The starting design is a nanobody modelled against a bifunctional nuclease family protein from Halorussus. Its CDR3 loop lies along a target strand, while CDR2 and nearby framework residues cover an adjoining, largely hydrophobic patch. All structures and effects of substitutions described here are computed, not measured.

Target sequence: MDADIDAVRVAMTDDGPVPVIVLAPNDEEGVLPIFIGFEEAVSIARGMEAEDIGRPMTHDLTLDLVEELGGRVTRVVVSALEDNTYIADLHVDTPRGEAVVDARPSDSLALAARTNAPVEVEDDVFESGRRDRDEFDQLQDIKEVVDLEP

Starting nanobody: QVQLVESGGGLVQAGGSLRLSCAASGRTSSIQLMGWFRQAQGKEREFVATIILSGSGTYYTNSVKGRFTISRDDATNTVYLQMNSLKPEDTAIYYCAAVVDWRVDAPDPKLGYDYWGQGTQVTVSS

Structure prediction before any mutation:
Amino acid sequence: MDADIDAVRVAMTDDGPVPVIVLAPNDEEGVLPIFIGFEEAVSIARGMEAEDIGRPMTHDLTLDLVEELGGRVTRVVVSALEDNTYIADLHVDTPRGEAVVDARPSDSLALAARTNAPVEVEDDVFESGRRDRDEFDQLQDIKEVVDLEP
Amino acid sequence: QVQLVESGGGLVQAGGSLRLSCAASGRTSSIQLMGWFRQAQGKEREFVATIILSGSGTYYTNSVKGRFTISRDDATNTVYLQMNSLKPEDTAIYYCAAVVDWRVDAPDPKLGYDYWGQGTQVTVSS
Repeated sequence: MDADIDAVRVAMTDDGPVPVIVLAPNDEEGVLPIFIGFEEAVSIARGMEAEDIGRPMTHDLTLDLVEELGGRVTRVVVSALEDNTYIADLHVDTPRGEAVVDARPSDSLALAARTNAPVEVEDDVFESGRRDRDEFDQLQDIKEVVDLEP
Repeated sequence: QVQLVESGGGLVQAGGSLRLSCAASGRTSSIQLMGWFRQAQGKEREFVATIILSGSGTYYTNSVKGRFTISRDDATNTVYLQMNSLKPEDTAIYYCAAVVDWRVDAPDPKLGYDYWGQGTQVTVSS
């Protein structure tokens, strides 16, 4: 199913703050939360903002390399949950044809945010991991917690 | 490969102040987050405060909010906990902790602290 990166927020736990990506399917109620680290959260949030910064992050360099080699990111699919870890398929058009790279959702979504590539979630992944949007709508946005432009 | 050393504990009267320090050494560039925990006699260890080292975000448990301030000095790789308006209930061993290996892309919000200091005693008398 098609989804948007709705937000990157911070959940407070008994052991401290944990960033979370909130994926919102276009045609469904509920969200898919994906818990990540602060470095990953900053990268995704920077990709979601208008960026014209002179300090490339790893994901910026990754896209520059893909583009210099004649490739283009075409979509990201959050495709599985294995060993309590989400997995994504990163789809890239290349001069040799389409490539599908097995990747972390956090890395793939950082690239999708920068390229506006479509984001999808497999139906069974969404159904097994879905949460009520209300659990996340009151959480702080990552932009209120970290400096995206150091 | 990270070492954490706390200092600044001691005995103080209620209403007083203390400043705890946590000096990090070793492979400090890998640290994503540092925090303070405390354990009172006969109780479970509890979260006190956290600072995000990739930014300026700080978080506090409700019982210390407004009284404690966490801060850092990047030049010395040191994190501080300024404790004001101390109460007898704040009496505990205070531990510094660091997150290096963050488990990412998870369905649940587990946070694991990889490195811990040996602790410093804070005693608040009435």

Numbering is sequential along each chain, rather than by an antibody scheme. Substitutions are always in the binder, and the starting design is the first lead.

## Variant 1: V104L+P109L

V104L+P109L is predicted to make a looser binder than the current lead. In CDR3, Val104 rests against target Ile36, Glu40 and Arg104, whereas leucine keeps only Ile36. Leu109 gives up proline's contact with target Val18. Both larger side chains seem to fit less snugly.

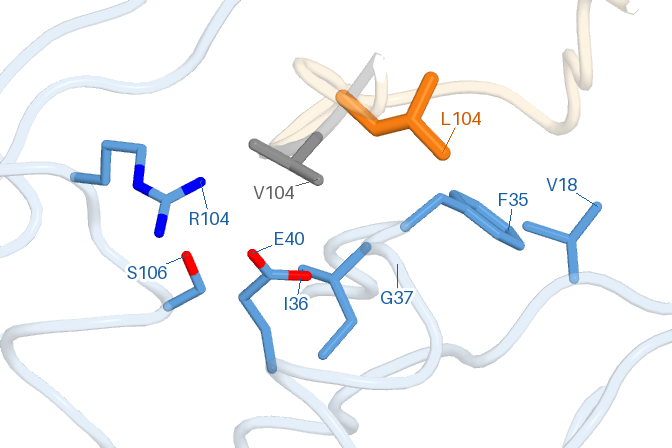
V104L near target Ile36, Glu40 and Arg104, with the old side chain gray, the new one orange and target residues blue. Dashes in these pictures mark polar contacts in a single prediction; some don't hold up in repeat predictions, and the text doesn't count them.

## Variant 2: L33N+Y59A+D108E

With L33N+Y59A+D108E in place, the binder is expected to bind worse. Leu33 in CDR1 and Tyr59 in CDR2 cover hydrophobic target residues, including Pro17, Phe38 and Val145; asparagine and alanine only graze that surface. In CDR3, Glu108 trades a hydrogen bond to target Asn84 for a salt bridge with target Arg131, which apparently cannot offset the lost packing.

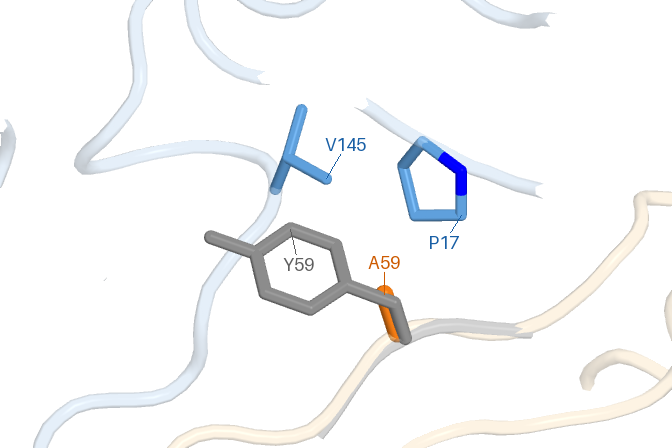
Y59A near target Pro17 and Val145, with the old binder laid onto the new pose.

## Variant 3: I52M+S56V

The computed verdict on I52M+S56V is reduced binding. In CDR2, Ile52 contacts target Phe38 and Val146, but flexible methionine keeps only Phe38, and Val56 adds little. Binder Gly57 also loses its backbone hydrogen bond with target Val145.

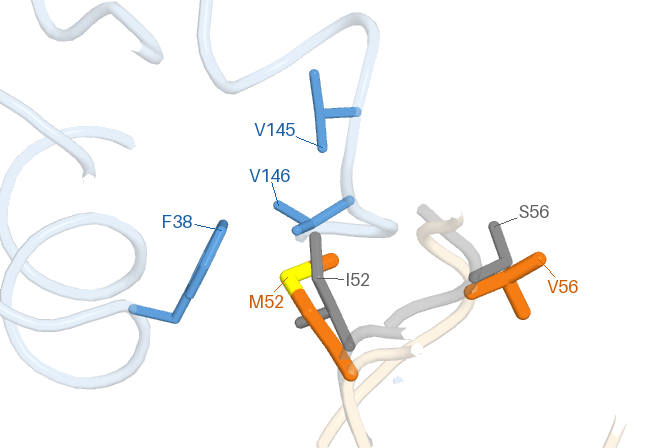
I52M and S56V beside target Phe38, Val145 and Val146.

## Variant 4: A106P+P107M

A106P+P107M is modelled as unfavorable. Pro106 adds packing on target Tyr86, while Met107 loses target Asn84. Neighboring binder Asp105 loses its backbone hydrogen bonds with target Phe35 and Tyr86, suggesting that the pair distorts this stretch of CDR3.

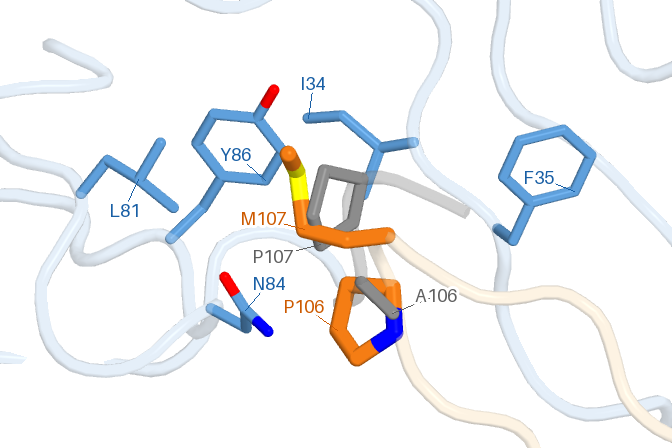
A106P and P107M near target Phe35, Leu81, Asn84 and Tyr86.

## Variant 5: G55V+D108E

According to the prediction, G55V+D108E binds better and becomes the current lead. Gly55 in CDR2 hardly reaches the target, whereas valine nestles against target Phe38, Glu39, Val42 and Val146. Glu108 loses the hydrogen bond to target Asn84, and binder Gly57 its bond to target Val145. The added hydrophobic packing is the likelier benefit, though neither substitution is tested alone.

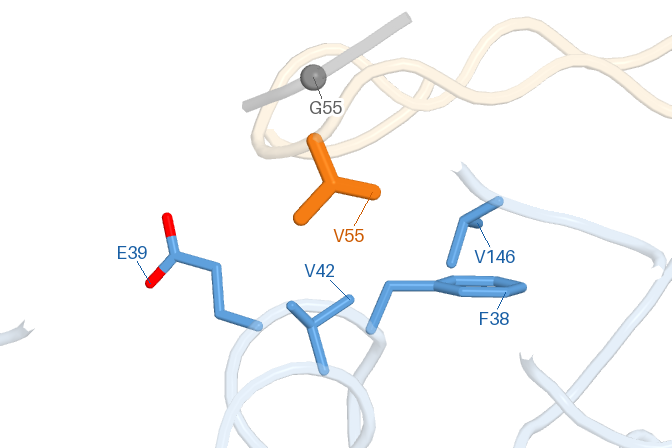
G55V among target Phe38, Glu39, Val42 and Val146, with the old binder laid onto the new pose.

## Variant 6: A106R+G112P

Predicted affinity for A106R+G112P is improved, and both substitutions join the lead. Arg106 keeps alanine's backbone bond with target Phe35 and adds hydrogen bonds to target Thr85 and the Asn84 backbone. Position 112 makes no lasting contact before or after, although proline may stiffen CDR3.

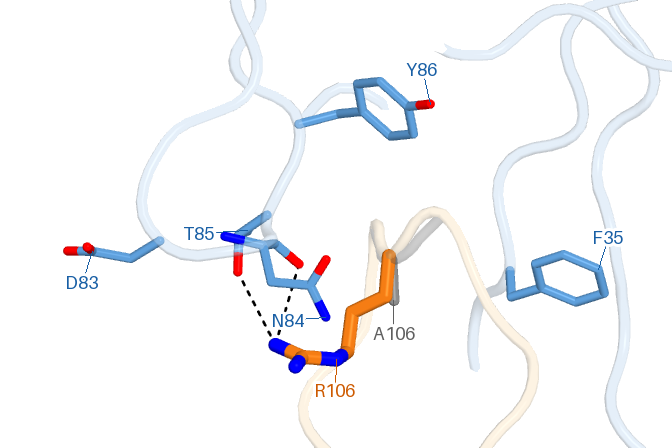
A106R near target Phe35, Asn84 and Thr85.

## Variant 7: I52L+S54Y+Y59R

I52L+S54Y+Y59R is predicted to make a far looser binder. Leu52 and Tyr54 retain their predecessors' contacts with target Phe38 and Glu39, respectively. Arg59 gains a hydrogen bond to target Gln140 but leaves target Val145, and binder Val55 slips off target Glu39 and Val42. Crowding in CDR2 and a charge on the hydrophobic patch may both contribute.

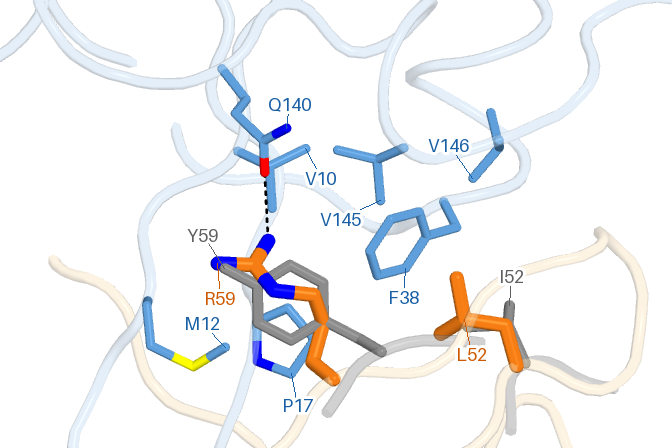
Y59R and I52L near target Met12, Pro17, Phe38, Gln140 and Val145.

## Variant 8: Y59M+D105H+R106K

With Y59M+D105H+R106K, the binder is expected to bind about the same, so the lead stays. Met59 covers tyrosine's hydrophobic partners plus target Val10. His105 preserves aspartate's hydrogen bonds with target Phe35, Tyr86 and Ser106, and Lys106 preserves arginine's. Each replacement appears able to do much the same job.

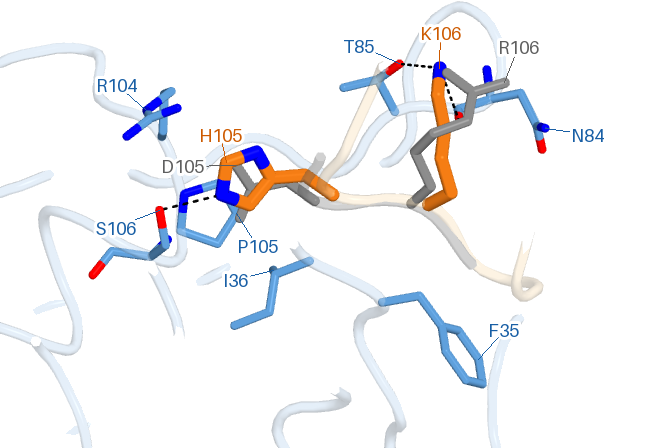
D105H and R106K near target Phe35, Asn84, Thr85 and Ser106.

## Variant 9: G57V+Y113F

The computed verdict on G57V+Y113F is essentially unchanged binding, and neither is kept. Val57 gains packing on target Val146, but binder Val55 loses target Glu39 and Val42, perhaps an even trade. In CDR3, Phe113 sits against target Asp15 as tyrosine does, suggesting that the hydroxyl is dispensable.

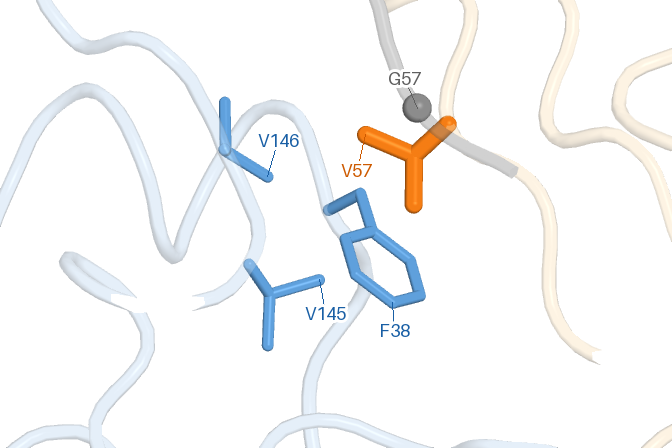
G57V near target Phe38, Val145 and Val146.

## Variant 10: I52W+P107S

I52W+P107S is modelled as strongly unfavorable. Trp52 reaches beyond target Phe38 to Pro17, Val145 and Val146, while binder Val55 loses target Val42 and Val146. Ser107 keeps proline's partners and adds hydrogen bonds with target Asn84. The new contacts do not explain the drop; tryptophan may displace its neighbor, or serine may loosen the loop.

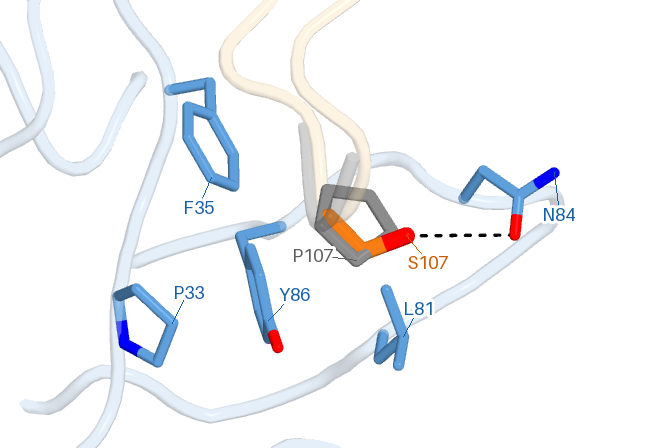
P107S near target Leu81, Asn84 and Tyr86.

## Variant 11: I52L+T58D+V104F

According to the prediction, I52L+T58D+V104F binds worse than the current lead. Leu52 still meets target Phe38, but Asp58 loses threonine's faint contact with target Val145. Phe104 only brushes target Phe35 and Ile36, and binder Asp105 loses its backbone bond with Phe35. As with leucine, extra bulk at binder position 104 seems to fit poorly.

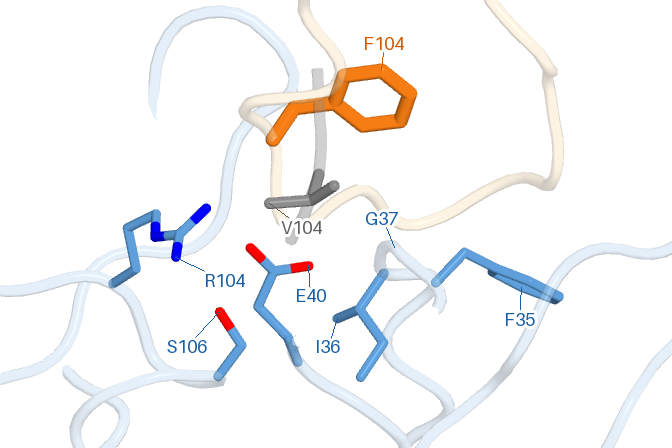
V104F near target Phe35, Ile36 and Glu40.

## Variant 12: W102P+K110L+Y113H

Predicted affinity for W102P+K110L+Y113H is improved, making it the current lead. Pro102 abandons tryptophan's packing on target Pro19, Gly37 and Phe38. Leu110 loses lysine's slight contact with target Val18, and His113 stays against target Asp15. These contacts do not account for the gain, which might come from a better-organized CDR3.

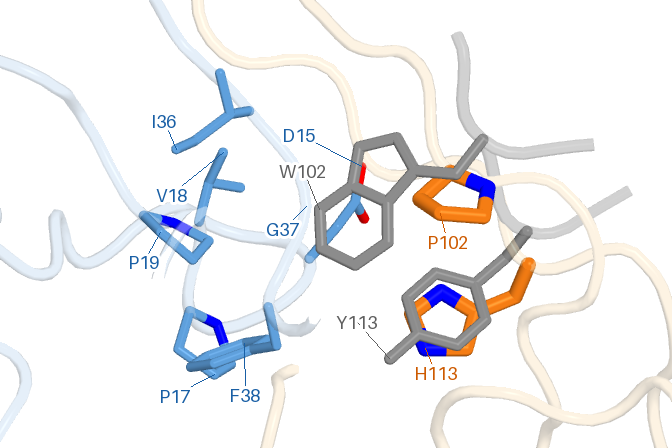
W102P and Y113H near target Asp15, Pro19, Gly37 and Phe38.

## Variant 13: S56W+P107L

S56W+P107L is predicted to bind neither tighter nor looser, and the lead stays. Trp56 retains serine's backbone bond with target Asp147 and reaches target Pro150. Leu107 keeps proline's packing and adds a backbone bond with target Asn84, but binder Arg106 and Glu108 lose their bonds to that residue. Gains and losses may cancel.

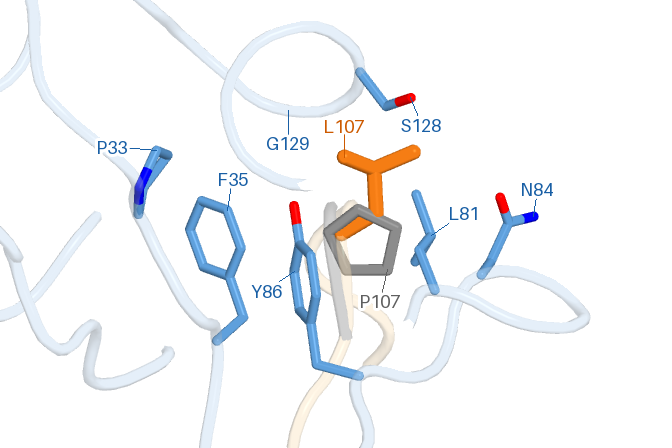
P107L near target Leu81, Asn84 and Tyr86.

## Variant 14: S54L+D105R

With S54L+D105R, the binder is expected to bind far worse. Leu54 still touches target Glu39. In the current lead, Asp105 forms a salt bridge with target Arg104 and hydrogen bonds with target Ser106. Arginine loses these and, despite pairing with target Glu40, brings positive charge close to target Arg104. Repulsion and the lost bonds are plausible causes, though Leu54 may contribute.

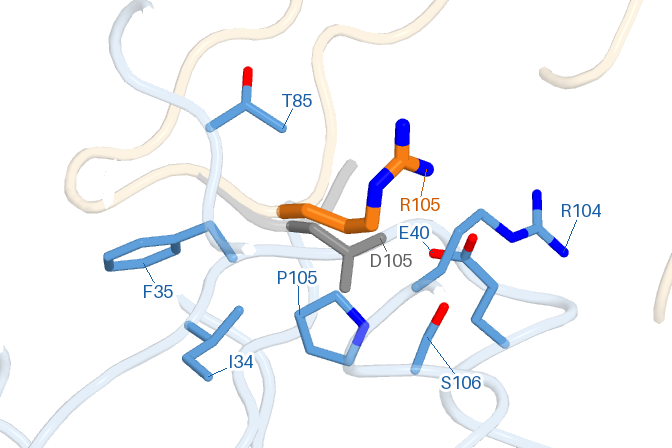
D105R near target Glu40, Arg104 and Ser106.

## Variant 15: Y59K+P109V

The computed verdict on Y59K+P109V is reduced binding. Lys59 keeps tyrosine's partners and adds a hydrogen bond to target Gln140, while Val109 keeps proline's packing on target Thr13, Val18 and Phe35. Contacts alone offer no explanation, but a charge on the hydrophobic patch or lost proline rigidity could be costly.

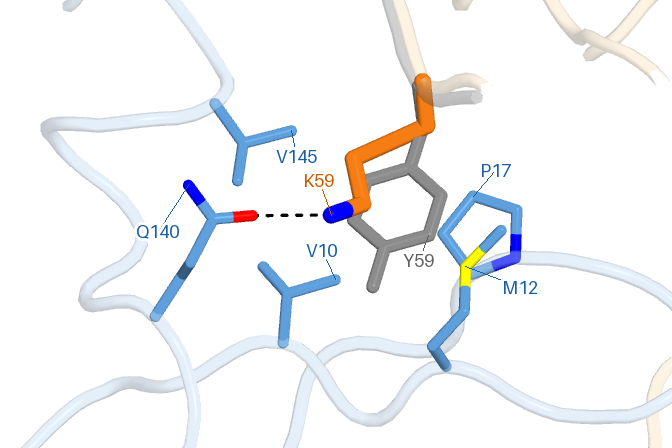
Y59K near target Met12, Pro17, Gln140 and Val145.

## The resulting design

Variant 12 is the best overall, carrying G55V+W102P+A106R+D108E+K110L+G112P+Y113H. It is predicted to bind far better than the starting design, with a confidently modelled interface.

Final nanobody: QVQLVESGGGLVQAGGSLRLSCAASGRTSSIQLMGWFRQAQGKEREFVATIILSVSGTYYTNSVKGRFTISRDDATNTVYLQMNSLKPEDTAIYYCAAVVDPRVDRPEPLLPHDYWGQGTQVTVSS

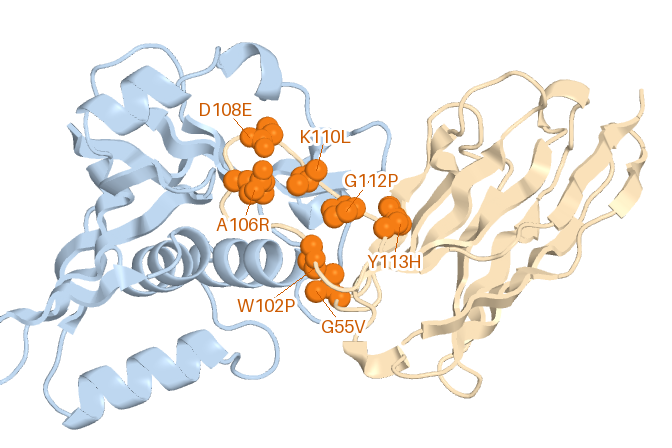
The whole final complex, with the target pale blue, the binder pale orange and side chains that differ from the start as orange spheres.

## What this target wants

Because the substitutions come in groups, preferences at single positions remain inferences. In CDR3, the predictions favor backbone pairing of binder positions 105 and 106 with target Phe35 and Tyr86. Position 105 suits aspartate or histidine, which can hydrogen-bond to target Ser106, and 106 suits arginine or lysine reaching toward target Asn84. Compact Val104 and rigid Pro109 pack on either side, with proline, or possibly leucine, at 107.

In CDR2, the predictions favor hydrophobic coverage: Ile52 on target Phe38, Val55 against target Phe38, Val42 and Val146, and tyrosine or methionine at 59 over target Met12, Pro17 and Val145.

They disfavor variants that replace Ile52 or Pro109, enlarge binder positions 54 or 104, put alanine or a positive charge at 59, or place arginine at 105 beside the target's Arg104.